# Fitting a nanobody to a helical face of a macro domain

This site asks a binder to cover nonpolar surface while accommodating charges of both signs. It is a largely helical face of a macro domain-containing protein from Myxococcales, where valines and alanines lie among glutamates and arginines. The binder is a 116-residue nanobody.

Target sequence: MPTTFVKGDLFEDTKDVPSPRAFAFAADCSGAMDKGIAVAFKKRWPAFAEAYRARAEAGKMQLGDVFMWRDGDVVVYALGIQHGEKKAKVSTLARALETMATRAEGDGVTRITLPRIGAGKGGIDPARVKRVLVETGVVSPVALVVFEQFVRRAPAP

Starting nanobody: QVQLVESGGGLVRTGGSLRLSCAASGSDTDVFWFKWYRQAPGLQREWIATILPAGRTRYASSVEGRFTGSRENEETVYLYLNNLEPEDTAVYYCEVYDLVESVDYWGQGTQVTVSS

Co-folded model of the target and the binder:
């Protein structure tokens, strides 16, 4: 499935995708969700953040691991890409994305929405991230849709 | 630099089987997409299989069901060629893409010849 790159609001512009609505993000294996896009995921799904933190505190999140959480028609994949202050590796991202895509097929997911990965301190070079996402999509059983430029929409009243 | 060594080619009868291998060596070999290609004389190189870092595989329709790719480790992959036909006669190439350096590496190829 060729990877698609779009602009928009990762959360609001995906309300019409087939159920389950699946999201993924690059997570810290420590369970921390206080930086970057993780803050937006924690705000939107506090129960996911609690489950992820508990898993990380139990020592069950290592680099390359994928944690899946489901609530109704929503699925969230945490990709274990970072571990504290250590620099993230493109090899870790490639393995996590492949593992996620393989698991997503078994989870009944047909499409996964991702934010831009690797932005900010200690992140992975954007060109390498894009290449990994493209190559993963070539062989992925599920569609990967990457929001390159997160544009927040005002929520409906 | 990554160096690639393909092996396992040879002469086999129609219906026979072969196992090709590709071994990579280099300073950062844990991030490789291994791809198999083949090229018959006078034809363009044809993609036949891709093996991802965690072992997921995909095949060209022309070989699906007959060929199986597997990853032994971060540095070695196999391609099992089953139910070979004369049309499978070609030089088989391994390609590795190094995600860190964004560079393609190619092996020298291994000849597969399928006799009737």
């Amino acid at each position: 499935m060729p990877t698609t790159f779009v602009k928009g609001d990762l959360f609001e512009d995906t309300k019409d995708v087939p159920s389950p609505r699946a999201f993924a993000f690059a997570a810290d294996c420590s369970g921390a969700m206080d930086k970057g896009i993780a803050v937006a995921f924690k705000k939107r799904w506090p129960a996911f953040a609690e489950a992820y933190r508990a898993r990380a505190e139990a020592g069950k999140m290592q680099l390359g691991d994928v944690f899946m959480w489901r609530d109704g028609d929503v699925v969230v994949y945490a990709l274990g890409i970072q571990h504290g202050e250590k620099k993230a590796k493109v090899s870790t991202l490639a393995r996590a994305l492949e593992t996620m895509a393989t698991r997503a097929e078994g989870d009944g997911v047909t499409r996964i929405t991702l934010p831009r990965i690797g932005a900010g301190k200690g992140g992975i070079d954007p060109a390498r991230v894009k290449r990994v996402l493209v190559e993963t999509g070539v062989v992925s059983p599920v569609a990967l849709v990457v929001f390159e430029q997160f544009v927040r929409r005002a929520p409906a009243p | 630099q990554v160096q690639l060594v393909e092996s396992g080619g040879g002469l086999v009868r129609t219906g026979g089987s072969l196992r090709l291998s590709c071994a990579a060596s280099g300073s950062d070999t844990d991030v490789f997409w291994f791809k198999w290609y083949r090229q018959a004389p006078g034809l363009q190189r044809e993609w036949i299989a891709t093996i991802l870092p965690a072992g997921r595989t995909r095949y060209a329709s022309s070989v699906e069901g007959r060929f199986t790719g597997s990853r032994e480790n971060e540095e070695t992959v196999y391609l099992y060629l089953n139910n070979l036909e004369p049309e499978d006669t070609a030089v088989y190439y391994c390609e590795v893409y190094d995600l860190v350096e964004s560079v393609d590496y190619w092996g020298q190829g291994t000849q597969v010849t399928v006799s009737s």

Every structure and every change in binding described here is a prediction, with no measurement behind it. Numbering is sequential along each chain and follows no antibody scheme. Each round mutates the current lead, which at first is the starting nanobody.

## Round 1: position 56

Carrying arginine 56 to proline in CDR2, the nanobody is predicted to be a weaker binder than the current lead. In the lead, Arg56 forms a backbone hydrogen bond to target Glu98, rests against Glu98 and Pro141, and makes a salt bridge with Glu105. The variant has no reliable pose. Proline lacks both the charge and a backbone NH, and either loss could matter.

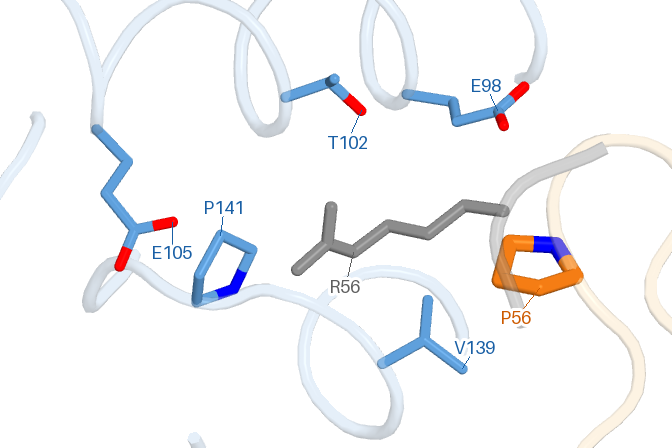
Arginine 56 to proline near target Glu98, Glu105 and Pro141, with the old side chain gray, the new one orange and target residues blue. In every panel, a dashed line is a polar contact in that particular model; only those that persist from model to model count as bonds in the text.

## Round 2: position 55

After glycine 55 to histidine, the binder is predicted to hold the target more loosely than the lead does. The backbone of Gly55 also hydrogen-bonds to target Glu98. The variant cannot be placed with confidence; a side chain may distort this stretch of CDR2.

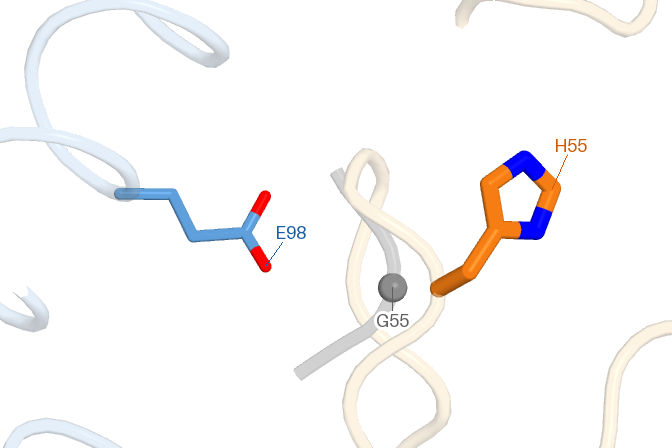
Glycine 55 to histidine beside target Glu98.

## Round 3: positions 30 and 55

Aspartate 30 to isoleucine, together with glycine 55 to lysine, weakens predicted binding. The lead's Asp30, in CDR1, makes a backbone hydrogen bond to target Arg95. No dependable pose emerges, and the two effects cannot be separated, although the result again fits a preference for glycine at 55.

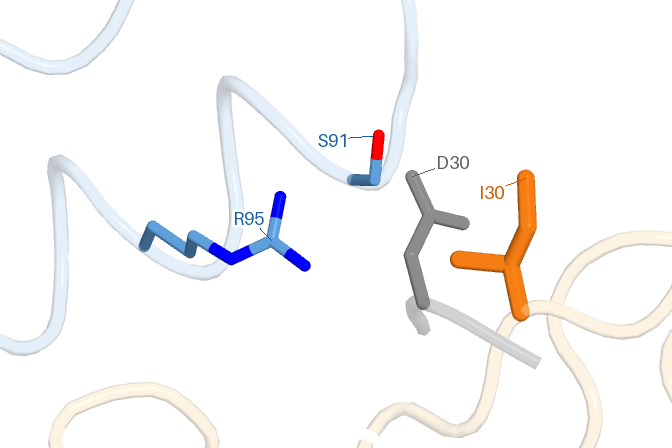
Aspartate 30 to isoleucine, overlaid on the lead's pose near target Ser91 and Arg95.

## Round 4: position 54

With alanine 54 changed to glycine, the nanobody is expected to be a weaker binder than the lead. Ala54 touches target Glu98 and hydrogen-bonds to it through the backbone. The variant's placement is uncertain, but removing the methyl group plausibly costs packing and loosens the loop.

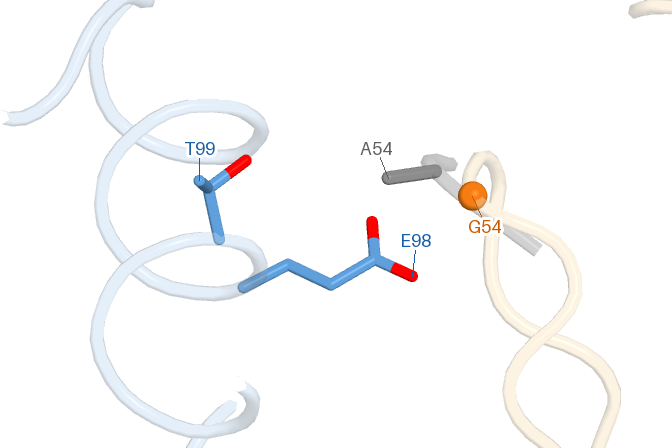
Alanine 54 to glycine near target Glu98 and Thr99.

## Round 5: positions 97 and 99

After tyrosine 97 to phenylalanine and leucine 99 to asparagine, both in CDR3, the modelled hold on the target is looser. The lead's Tyr97 lies against target Arg131 and hydrogen-bonds to it, while Leu99 grazes Ala94, Arg131 and Val132. Losing a hydroxyl or placing an amide near nonpolar surface could each hurt, and no trustworthy pose distinguishes them.

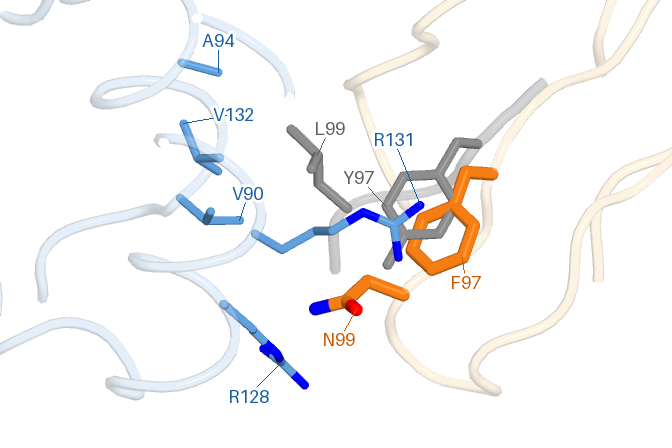
Tyrosine 97 to phenylalanine and leucine 99 to asparagine, overlaid on the lead's pose near target Ala94, Arg131 and Val132.

## Round 6: positions 31 and 52

Valine 31 to glutamine with leucine 52 to histidine lowers predicted binding. In the lead, Val31 sits against target Ser91, and Leu52 against Glu98 and Val139. The variant's pose is unresolved. Both mutations make a nonpolar contact residue more polar, and either might be responsible.

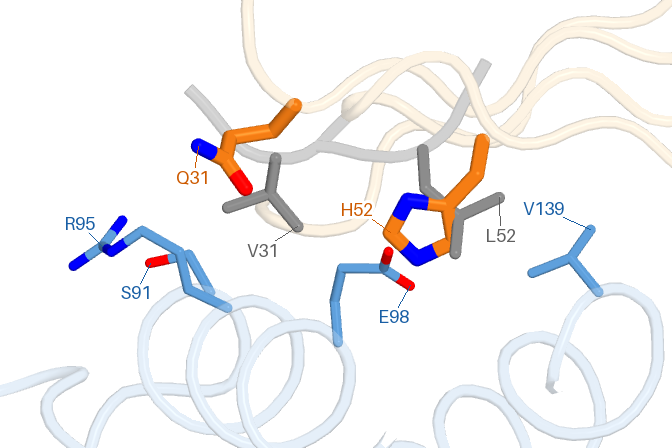
Valine 31 to glutamine and leucine 52 to histidine near target Ser91, Glu98 and Val139.

## Round 7: positions 54 and 100

Carrying alanine 54 to tyrosine and valine 100 to threonine, the nanobody is predicted to bind more weakly than the lead. Val100, in CDR3, makes a backbone hydrogen bond to target Arg128. A tyrosine ring might be too bulky beside target Glu98, but with two changes and no credible pose, that is conjecture.

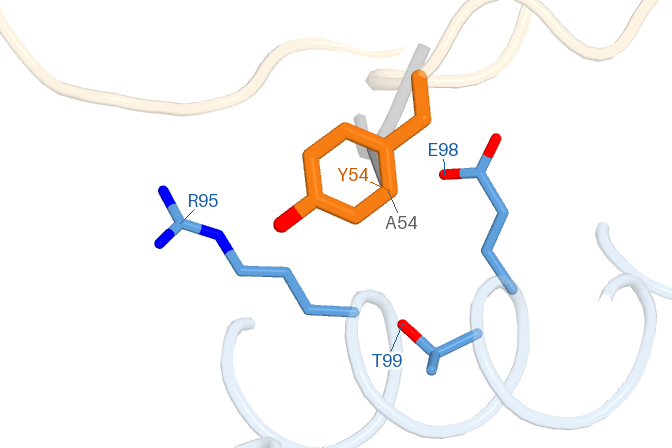
Alanine 54 to tyrosine near target Arg95, Glu98 and Thr99.

## Round 8: positions 54 and 100

After alanine 54 to leucine and valine 100 to aspartate, the binder is predicted to hold the target far more tightly, and it becomes the current lead. Leu54 keeps alanine's packing and backbone bond with target Glu98. Asp100 gives up the backbone bond to target Arg128 and only brushes Ser91 and Arg128.

The new contacts appear elsewhere: binder Ser102 hydrogen-bonds to target Arg128, and binder Asp104 forms a salt bridge with target Arg131. CDR3 may have settled better against these arginines, but neither mutation can take sole credit.

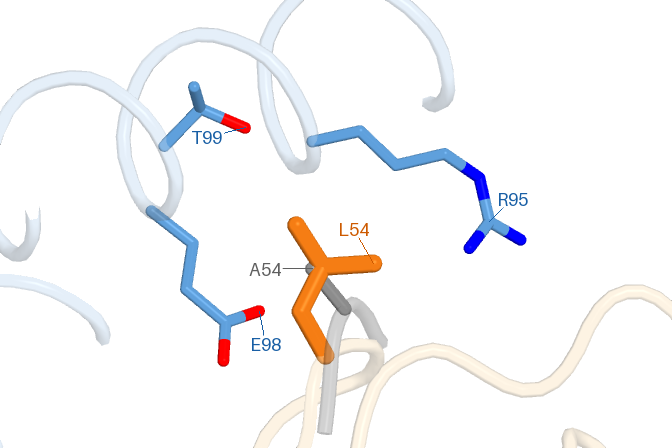
Alanine 54 to leucine near target Arg95, Glu98 and Thr99.

## Round 9: position 56

Arginine 56 to lysine improves predicted binding and is carried forward. Lysine preserves the packing and backbone bond with target Glu98 and the salt bridge with Glu105, while adding contact with Val139 and Ser140. Its slimmer end may fit the space better while supplying the charge that proline could not.

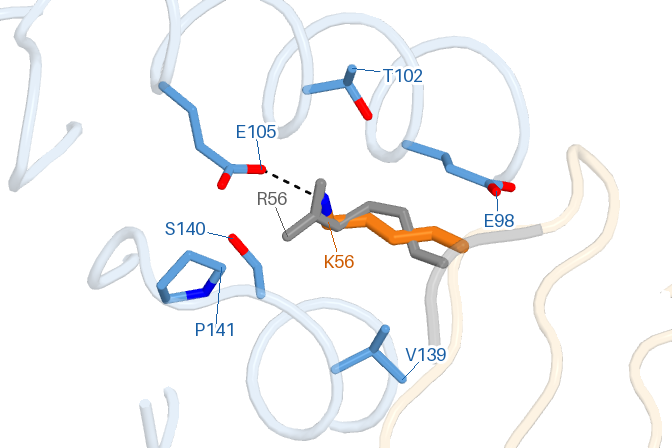
Arginine 56 to lysine among target Glu98, Glu105, Val139 and Ser140.

## Round 10: position 58

Carrying arginine 58 to glycine in CDR2, the nanobody is computed to be a stronger binder, and it takes over as lead. Arg58 hydrogen-bonds to the backbone of target Val138 and lies against Val138 and Val139, whereas glycine scarcely reaches Val139. However, the binder's framework Trp47 now packs against Val138. Removing the side chain seems to make room for a hydrophobic contact worth more than those surrendered.

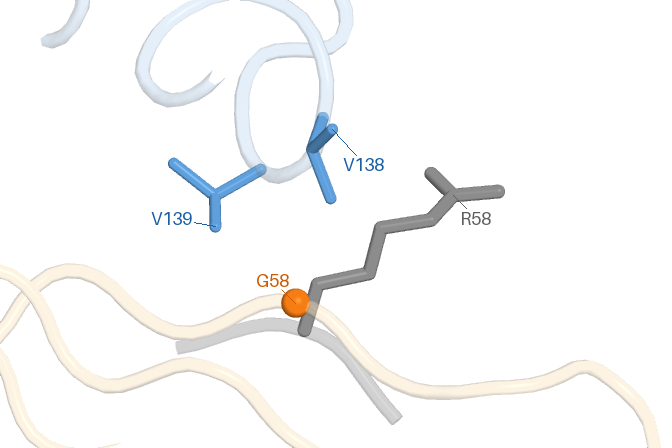
Arginine 58 to glycine beside target Val138 and Val139.

## Round 11: position 100

After aspartate 100 to valine, a reversion, the predicted grip is looser than the lead's. In the current lead, Asp100 touches target Lys89 and Ser91 and hydrogen-bonds to the backbones of Val90 and Ser91 and to the Ser91 side chain. Its own backbone bonds to target Arg128, the only contact valine retains. Binder Leu99 also loses its packing on target Ser91 and Ala94. A nonpolar, branched side chain appears ill suited to this polar spot.

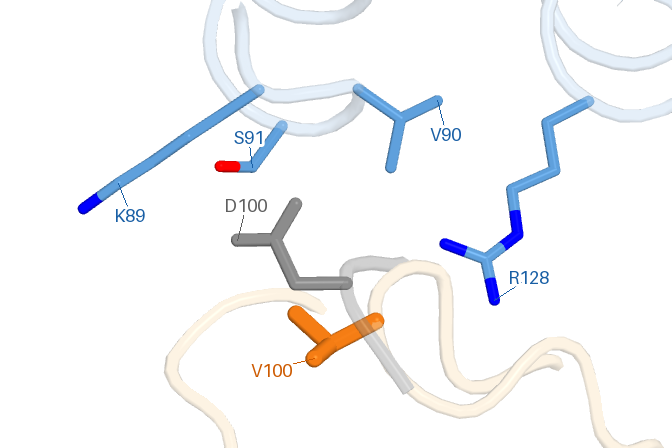
Aspartate 100 to valine near target Lys89, Val90, Ser91 and Arg128.

## Round 12: positions 33 and 102

Tryptophan 33 to asparagine with serine 102 to glutamine greatly weakens predicted binding. Trp33, in CDR1, covers target Arg131, Val132 and Glu135; asparagine offers only a hydrogen bond to Glu135. Gln102 keeps serine's contacts with target Arg128. Binder Leu99 loses target Ala94, and Asp100 loses Lys89 and its bond to Val90. The missing ring is the likelier cause, though it is not tested alone.

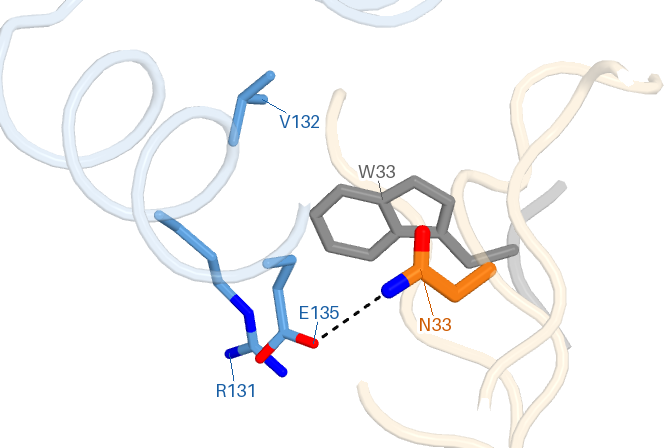
Tryptophan 33 to asparagine facing target Arg131, Val132 and Glu135.

## Round 13: position 54

Carrying leucine 54 to phenylalanine, the nanobody is expected to be a weaker binder than the lead. Both residues pack against target Arg95 and Glu98 and keep the backbone bond to Glu98, so local contacts do not explain the result. Binder Leu99 loses touch with target Ala94, suggesting that the ring may shift the binder.

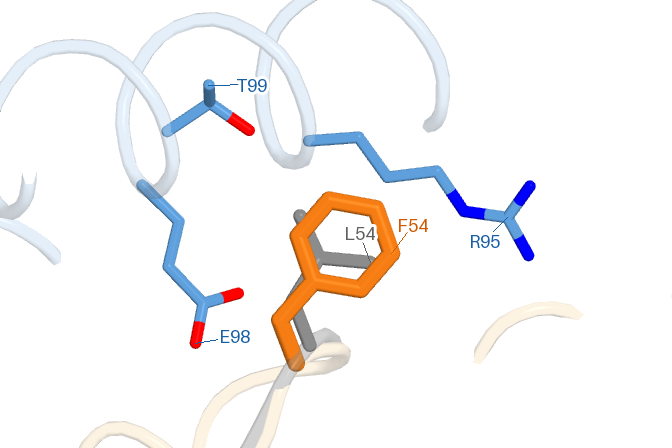
Leucine 54 to phenylalanine near target Arg95, Glu98 and Thr99.

## Round 14: position 100

After aspartate 100 to serine, the binder is expected to hold on about as tightly as the lead, which stays in place. Serine makes no lasting target contact, and binder Leu99 loses target Val90, while binder Lys56 gains target Ala101. These contacts do not readily explain the tie, which suggests that aspartate's charge and hydrogen bonds are dispensable.

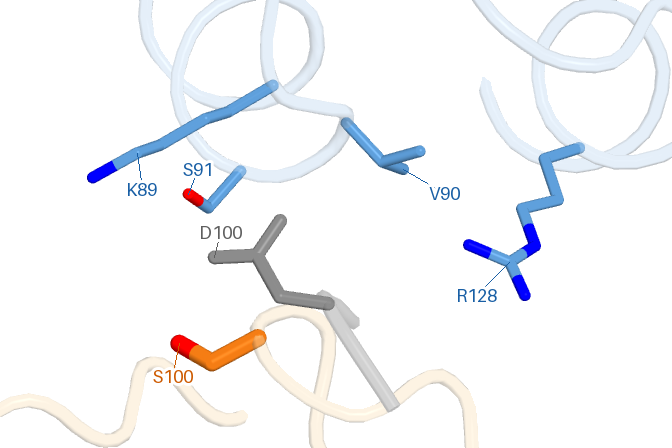
Aspartate 100 to serine near target Lys89, Val90, Ser91 and Arg128.

## Round 15: position 58

Glycine 58 to serine sharply reduces predicted binding. Serine packs against target Val139, but binder Trp47 loses target Val138. As with arginine, a side chain here appears to obstruct the tryptophan's contact.

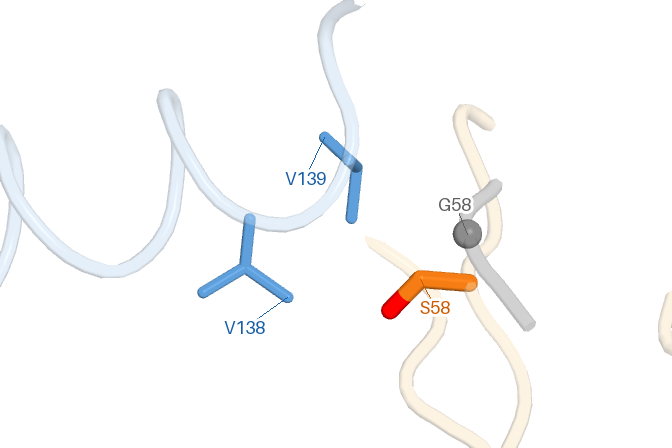
Glycine 58 to serine beside target Val138 and Val139.

## The final design

The best design is the lead from round 10, carrying Leu54, Lys56, Gly58 and Asp100. It has a confidently modelled interface and is predicted to bind far better than the starting nanobody.

Final sequence: QVQLVESGGGLVRTGGSLRLSCAASGSDTDVFWFKWYRQAPGLQREWIATILPLGKTGYASSVEGRFTGSRENEETVYLYLNNLEPEDTAVYYCEVYDLDESVDYWGQGTQVTVSS

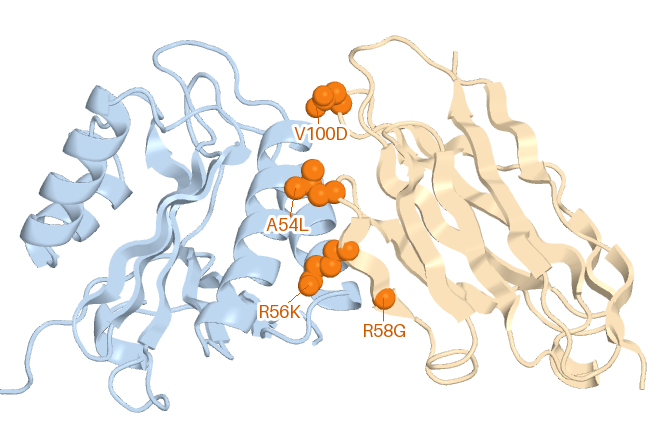
The final complex, with the target pale blue, the binder pale orange and the side chains that differ from the start as orange spheres.

## What this target wants

The predictions favor a CDR2 whose backbone at 54 to 56 hydrogen-bonds to target Glu98. They favor leucine at 54, glycine at 55, and lysine at 56 to reach target Glu105. Glycine or an aromatic ring at 54 and proline at 56 are best avoided.

Around target Val138 and Val139, they favor nonpolar cover from binder Leu52 and Trp47, with glycine at 58 leaving room. Even serine there is costly.

On the target's basic side, the favored design pairs Ser102 with target Arg128, and Trp33, Tyr97 and Asp104 with target Arg131. Binder Leu99 covers target Val90, Ser91 and Ala94, and position 100 does better with aspartate or serine than with valine. The predictions also caution against polar replacements at binder positions 31, 33, 52 and 99, although that evidence comes only from paired mutations.